Q: The target is a DUF4426 domain-containing protein from Oceanospirillaceae, with this sequence: MNVYQFLQTHRSRLIQYLTIGFALLFASLSWAEQKITVGDYEVHYSAFNSSFLQPKVAESYGIQRSKYRGVVNITVLKKGADGKTTPARAFIKGKVKNLIEQTNNLNFRPIIESDAIYHIAEFKISSEDTLTFNLDIQPDPNQPAFPLSFRQAVYPE

The starting design is a 65-residue minibinder: DDALLRALAARLRRAKRRRERRGDDRSDREFRRVFRELLRIAKEAGDDAAAFILALELRHFERNQ

Co-folded model of the target and the binder:
């Protein structure tokens, strides 16, 4: 059975999965617009358990895949005169704090692709927790860094 | 949240395993089409974690073809 036959045979289930995923994604949009705008910059942020990545994907990006490790991604886009955004590299510093006020430094590194620039750091997940990320983001070395703070629920898995 | 991300990741892993069993060019292109559609949906919904995870997985898949 080829992919066309598979898609035709399971079309109702595939449509159902896409519809459920679409509805869940819209619910996420209603709850979490995970971005800020500062001047001409649009900064997207997210944090998740590294186990959500497939092992070979994590390995190819130098990410240690573990139920006890998370990944935070910061993507910086610069708005041009035509309203279009382009990826921008940034210097990023910051810390992550757990519910009992323990803090750890984050070591950000860039991932540069042909059409995207990501900034990732890995962090520890010890137990179910809500982590607070406190970051300073500097996409233009001639301008002051601007702050970004957000919270993310995490747990080992 | 995390339950949504787990469900999306599981769906994608299952679809990838099905494609790997066949291994022909047609099934490869159809898998990529479904994958890009899910990525587009995640971006339009503003789910930045899902969009990032899917983008990394697609780039890895395309590099290893």
């Amino acid at each position: 059975m080829n992919v066309y036959q598979f898609l035709q045979t399971h079309r109702s289930r595939l449509i159902q999965y896409l519809t459920i995923g679409f509805a869940l994604l819209f619910a996420s949009l209603s709850w979490a617009e995970q971005k800020i705008t500062v001047g001409d910059y649009e900064v997207h942020y997210s944090a998740f358990n590294s186990s959500f990545l497939q092992p070979k994907v994590a390995e190819s990006y130098g990410i240690q895949r573990s139920k006890y490790r998370g990944v935070v991604n910061i993507t910086v886009l610069k708005k041009g005169a035509d309203g279009k955004t382009t990826p921008a590299r940034a210097f990023i510093k910051g810390k992550v704090k757990n519910l009992i006020e323990q803090t750890n430094n984050l070591n950000f590194r860039p991932i540069i692709e042909s059409d995207a620039i990501y900034h990732i750091a890995e962090f520890k997940i010890s137990s179910e927790d809500t982590l607070t990320f406190n970051l300073d983001i500097q996409p233009d070395p001639n301008q002051p860094a601007f702050p970004l703070s957000f919270r993310q629920a995490v747990y080992p898995e | 949240d995390d339950a949504l991300l787990r469900a999306l990741a599981a769906r994608l892993r299952r679809a990838k395993r099905r494609r790997e069993r066949r291994g022909d060019d047609r099934s490869d292109r159809e898998f990529r089409r479904v994958f890009r559609e899910l990525l587009r949906i995640a971006k339009e919904a503003g789910d930045d974690a899902a969009a990032f995870i899917l983008a990394l997985e697609l780039r890895h898949f395309e590099r290893n073809q």

Where does it sit on the target?

A: Its third helix lies across an aromatic surface formed by target F48, F52, Y61 and Y118, with target H44 at one end and the acidic E113 and D115 at the other. Both chains have an F52, so I specify which is meant. All structures and binding outcomes here are computed predictions, not measurements.

Q: Each mutant is built on the parent, the best design so far. In the computational model, does the binder substitution A45V tighten or loosen the complex?

A: Neither; modelled binding is about the same, so the parent stays. Alanine and valine at this helix 2 position both rest against target F26. The pose shifts, but the extra bulk finds no new partner.

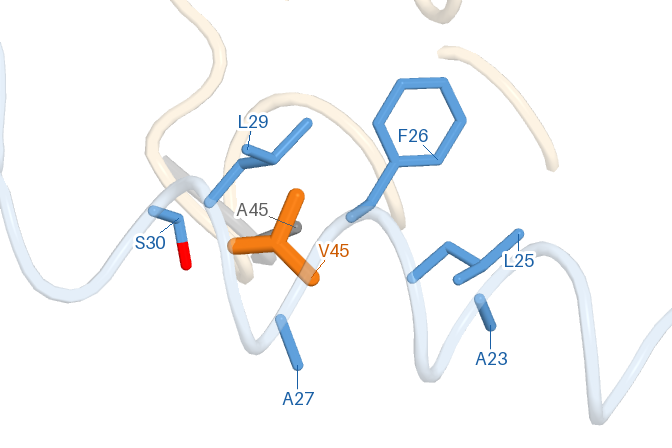
A45V near target L25, F26 and L29, with the old side chain gray, the new one orange and target residues blue. The close-ups each come from a single predicted structure, whose polar contacts are dashed; some don't hold up in repeat predictions, and the text doesn't count them.

Q: Is I41H with F52W expected to increase affinity?

A: No, a decrease is expected. In the parent, binder I41 in helix 2 touches target F22, and binder F52 in helix 3 nestles among target F48, N73, Y118 and I120. The mutant cannot be placed reliably. Tryptophan may be too large, or histidine too polar, but their effects cannot be separated.

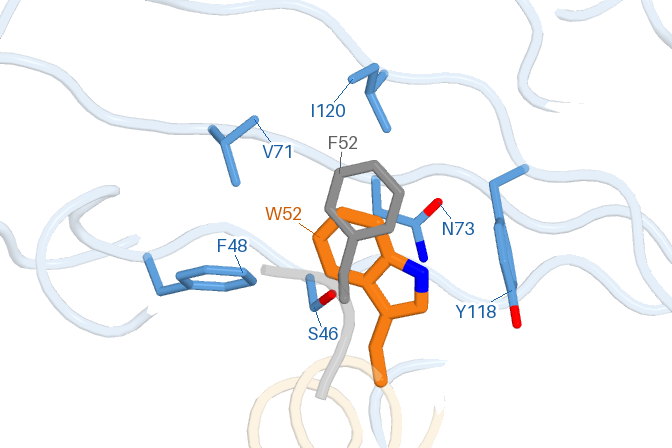
Binder F52W among target F48, N73, Y118 and I120.

Q: Does the F52K mutant still hold onto the target as well as the parent?

A: No, it is predicted to hold on far less well, and no dependable binding arrangement emerges. Lysine probably cannot replace the ring's packing against target F48, Y118 and I120, and burying its charge there would be costly.

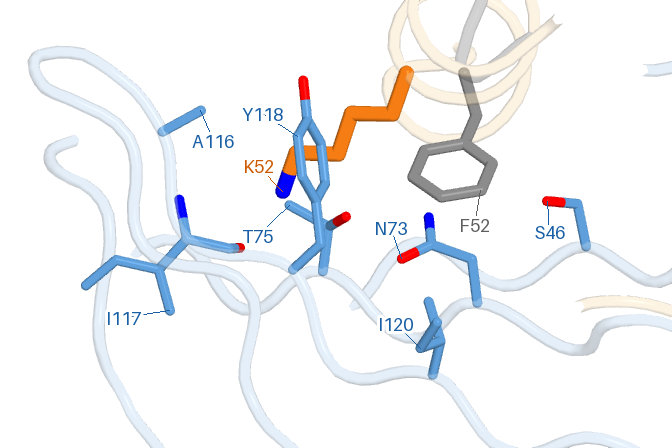
Binder F52K laid onto the parent's pose, near target N73, Y118 and I120.

Q: Is binding worse or better with D1E and F52V?

A: Worse, by prediction, with the binder's placement uncertain. Binder D1 sits in a loop without a lasting target contact, so suspicion falls on valine, which may be too short to fill the phenylalanine's space. Neither substitution is tested alone, though.

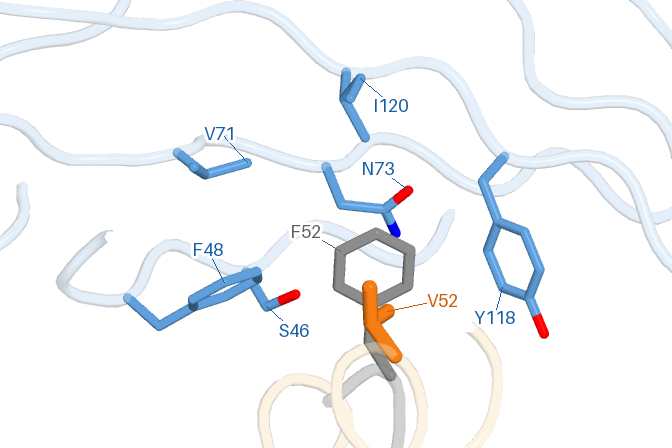
Binder F52V with target F48, V71, Y118 and I120.

Q: True or false: L5A, L56N and H60E together would boost affinity.

A: False; predicted affinity falls sharply. In the parent, binder L5 in helix 1 meets target F52. In helix 3, L56 lies against target Y61 and Y118, while H60 touches target K56 and V57 and hydrogen-bonds to S60. The mutant has no trustworthy pose. Losing both leucines plausibly removes useful hydrophobic packing, but no single substitution can be blamed.

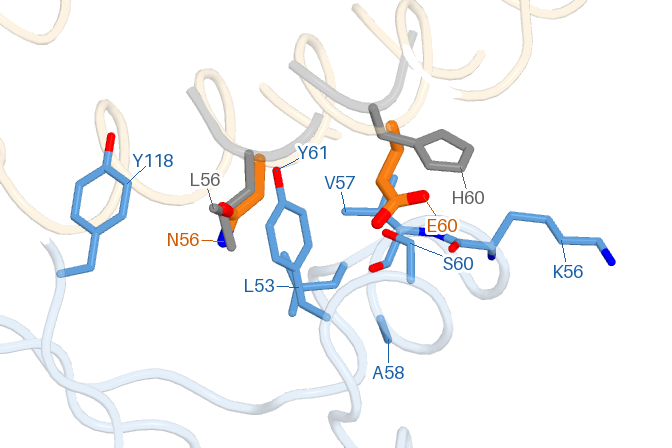
L56N and H60E laid onto the parent's pose, near target K56, V57, S60, Y61 and Y118.

Q: Is binding impaired by D48N?

A: Not at all; predicted binding is enhanced, and this mutant becomes the parent. The aspartate in helix 3 touches and hydrogen-bonds to target H44. Asparagine instead hydrogen-bonds to the backbone of target Q34 and Y45, rests against Q34, and bonds to it through its own backbone too. An amide can donate hydrogen bonds where a carboxylate cannot, which may explain the gain. The pose also shifts, and binder R6 loses its contact with target F52 and its salt bridge to E157.

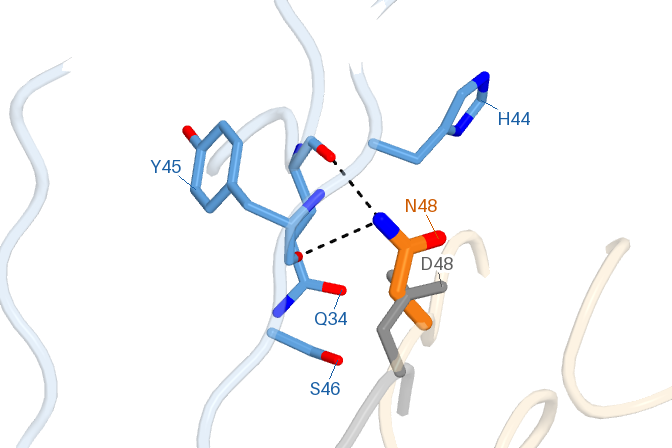
D48N beside target Q34, H44, Y45 and S46.

Q: In the model, do A49I, A55I and E57D tighten or loosen the complex?

A: They loosen the modelled complex greatly. All lie in helix 3, where the parent's A49 meets target F48, A55 grazes target Y118, and E57 touches target Q54 and V57. The isoleucines might crowd the interface and aspartate might fall short, but without a reliable mutant structure these are guesses.

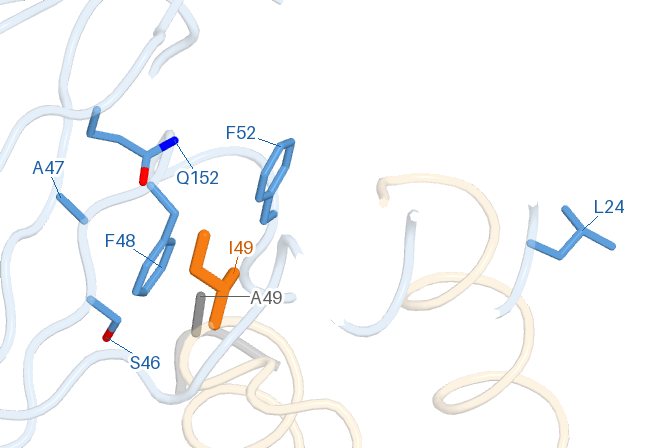
A49I near target S46, F48 and F52.

Q: Are A9Y, N48L and L56F expected to increase affinity?

A: No, a large decrease is expected, and the binder finds no convincing position. Leucine cannot make binder N48's side-chain hydrogen bonds. Phenylalanine may fit poorly where L56 meets target Y61 and Y118, and tyrosine adds bulk where A9, in helix 1, only brushes target L18. Any of these could contribute.

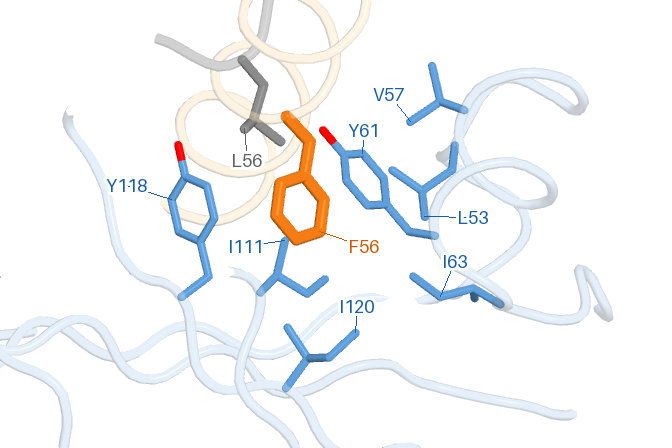
L56F near target V57, Y61 and Y118.

Q: Does the mutant with K16R, A49K and R59F hold on as well as the parent?

A: Yes, and even better in the prediction, so all three carry forward. Binder position 16, in helix 1, has no stable target contact either way. K49 keeps alanine's contact with target F48 and also reaches target F52. In helix 3, F59 gives up arginine's salt bridge to target D115 and hydrogen bond to Y118, but still lies against E113 and Y118 and adds A116. The pose shifts, and binder D2 gains contact with target F52. Broader packing may be responsible, though the credit cannot be divided.

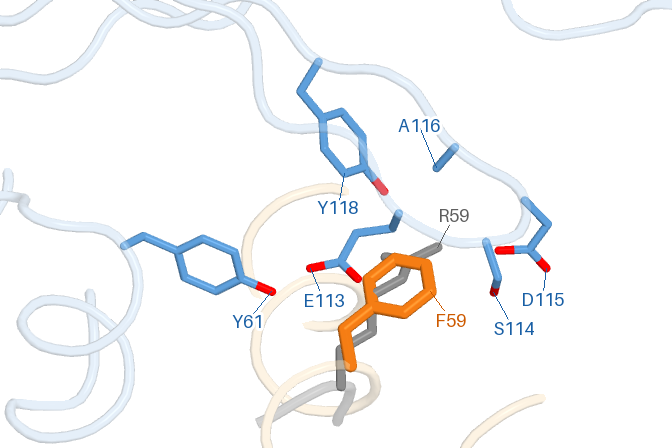
R59F with target E113, D115, A116 and Y118.

Q: True or false: F52Q would boost affinity.

A: False; computed affinity drops steeply, leaving no credible pose. Glutamine is uncharged, so lysine's charge is unlikely to be the whole problem at this position. The common factor seems to be losing the phenyl ring's fit among target F48, N73, Y118 and I120.

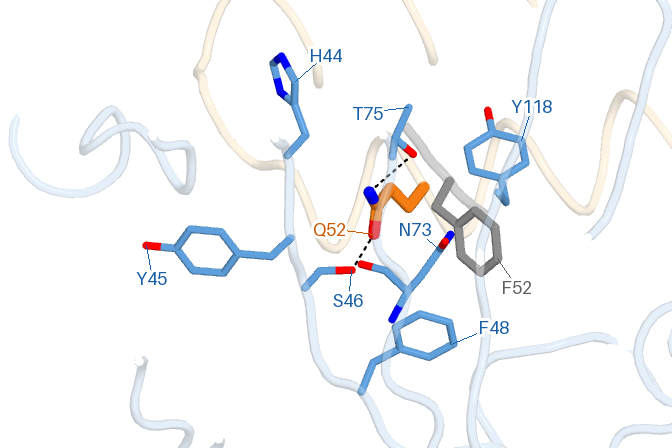
Binder F52Q near target F48, N73 and Y118.

Q: Is binding impaired by F59K?

A: Yes, it is predicted to be impaired. Lysine forms a salt bridge with target D115 but loses the ring's contacts with E113, A116 and Y118. Despite the nearby acids, covering this patch appears to matter more than pairing charges.

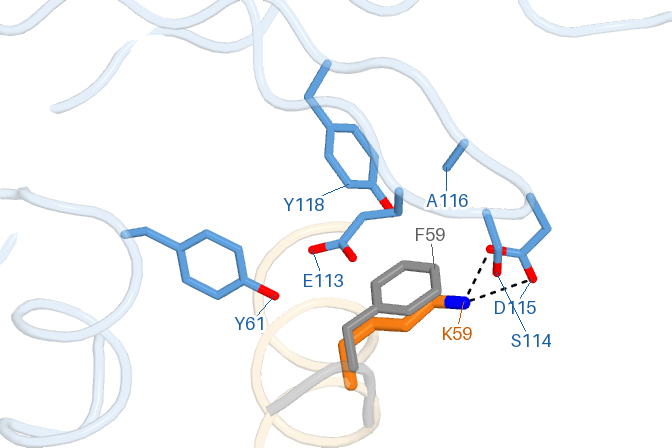
F59K beside target E113, D115, A116 and Y118.

Q: Does K49V tighten or loosen the modelled complex?

A: It loosens it in the model. Valine still touches target F48 but no longer reaches target F52. The pose shifts, and binder D2 loses target F52 as well. A short, branched side chain seems a poor replacement for lysine's long, flexible one.

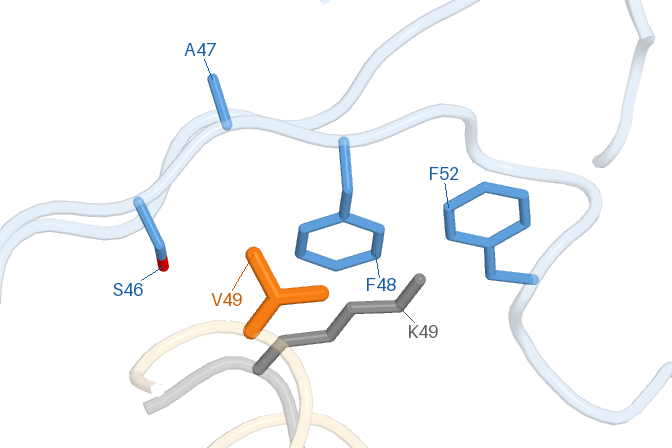
K49V with target S46, A47, F48 and F52.

Q: Is A55G expected to increase affinity?

A: Yes, an increase is expected, and this is the new parent. Glycine, like alanine, only grazes target Y118. The gains lie elsewhere: binder R36 forms a salt bridge with target D115, and binder F52 reaches target V71. Glycine usually costs helix stability, but removing the methyl group may let the surrounding residues settle closer.

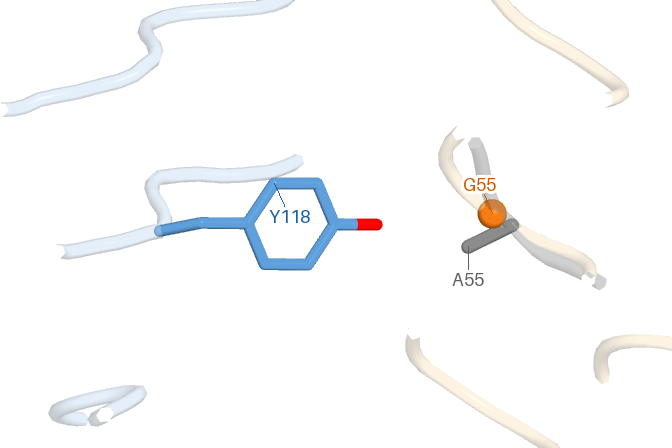
A55G beside target Y118.

Q: With L39W and H60Y, does the binder still hold on as well?

A: Yes, it is predicted to hold on better, and both substitutions are kept. L39 in helix 2 has no consistent target partner, whereas tryptophan reaches target D115 and A116. Binder Y60 retains histidine's contacts with target K56 and V57, and rests against S60 instead of hydrogen-bonding to it. The larger rings probably cover more surface, but either could account for the gain.

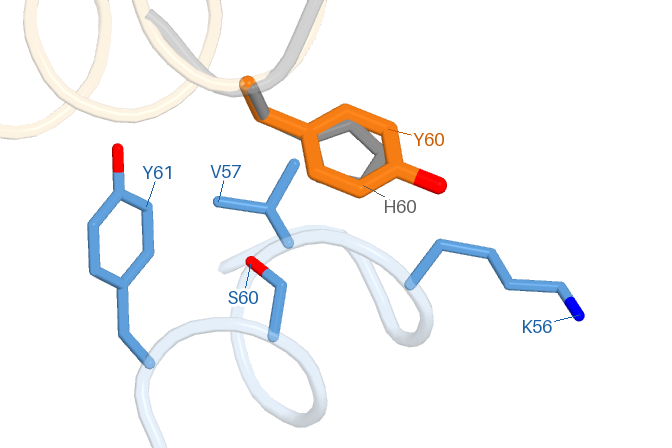
H60Y with target K56, V57, S60 and Y61.

Q: Is binding worse or better with K49L?

A: Far worse, according to the prediction. Leucine touches target F48 and F52 just as lysine does. Binder I53 gains contact with target F52, while binder F52 loses target V71. These modest changes do not readily explain so large a drop.

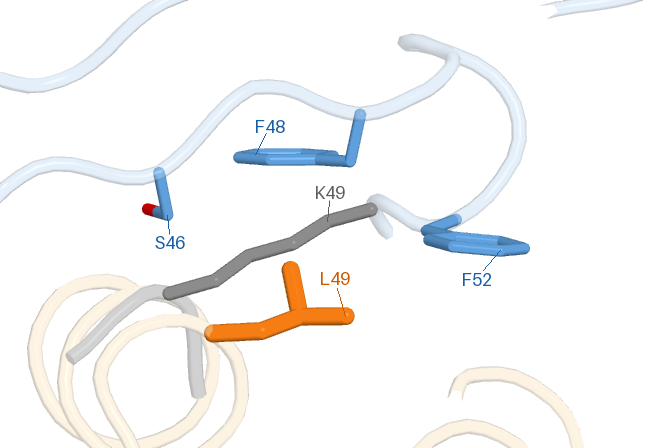
K49L near target S46, F48 and F52, with the parent laid onto the mutant's pose.

Q: True or false: A10P would boost affinity.

A: False; predicted affinity goes down. Neither residue makes a persistent target contact. Proline lacks the backbone hydrogen that a helix needs, so it may act indirectly by distorting helix 1.

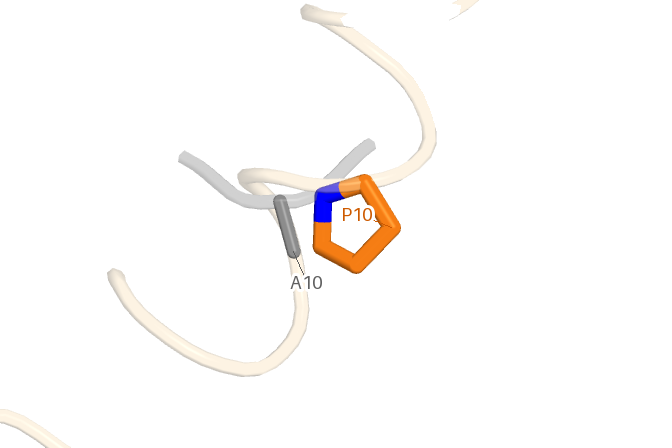
A10P, with no target residue close enough to be drawn.

Q: Which design comes out best overall?

A: The one carrying K16R, L39W, D48N, A49K, A55G, R59F and H60Y. It is predicted to bind far better than the start, with a confidently modelled interface. Its sequence is: DDALLRALAARLRRARRRRERRGDDRSDREFRRVFRELWRIAKEAGDNKAAFILGLELFYFERNQ

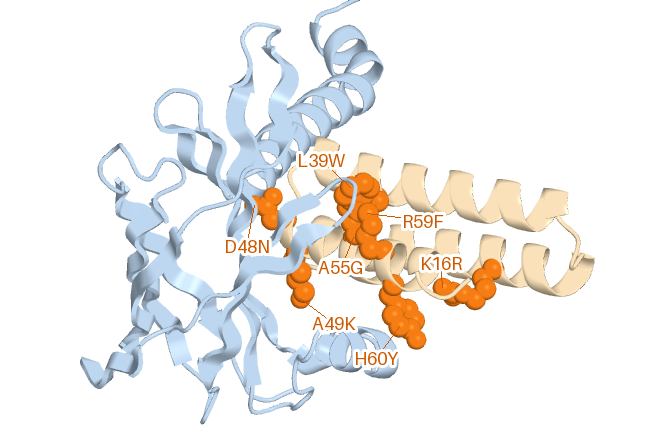
The whole final complex, with the target pale blue, the binder pale orange and side chains that differ from the start as orange spheres.

Q: What does this target want from a binder?

A: The predictions favor an interface carried by helix 3, with binder F52 seated among target F48, V71, N73, Y118 and I120, and binder L56 against target Y61 and Y118. At one end, they favor an amide at binder 48 to hydrogen-bond to the target backbone, and lysine at 49 alongside target F48 and F52. Glycine is preferred to alanine at 55.

At the other end, they favor phenylalanine at binder 59 and, tested only as a pair, tryptophan at 39 and tyrosine at 60. Binder R36 and R63 supply salt bridges to target D115 and E113, respectively.

They argue against replacing binder F52, especially with a polar or charged residue, and against valine or leucine at 49, lysine at 59, and proline within helix 1.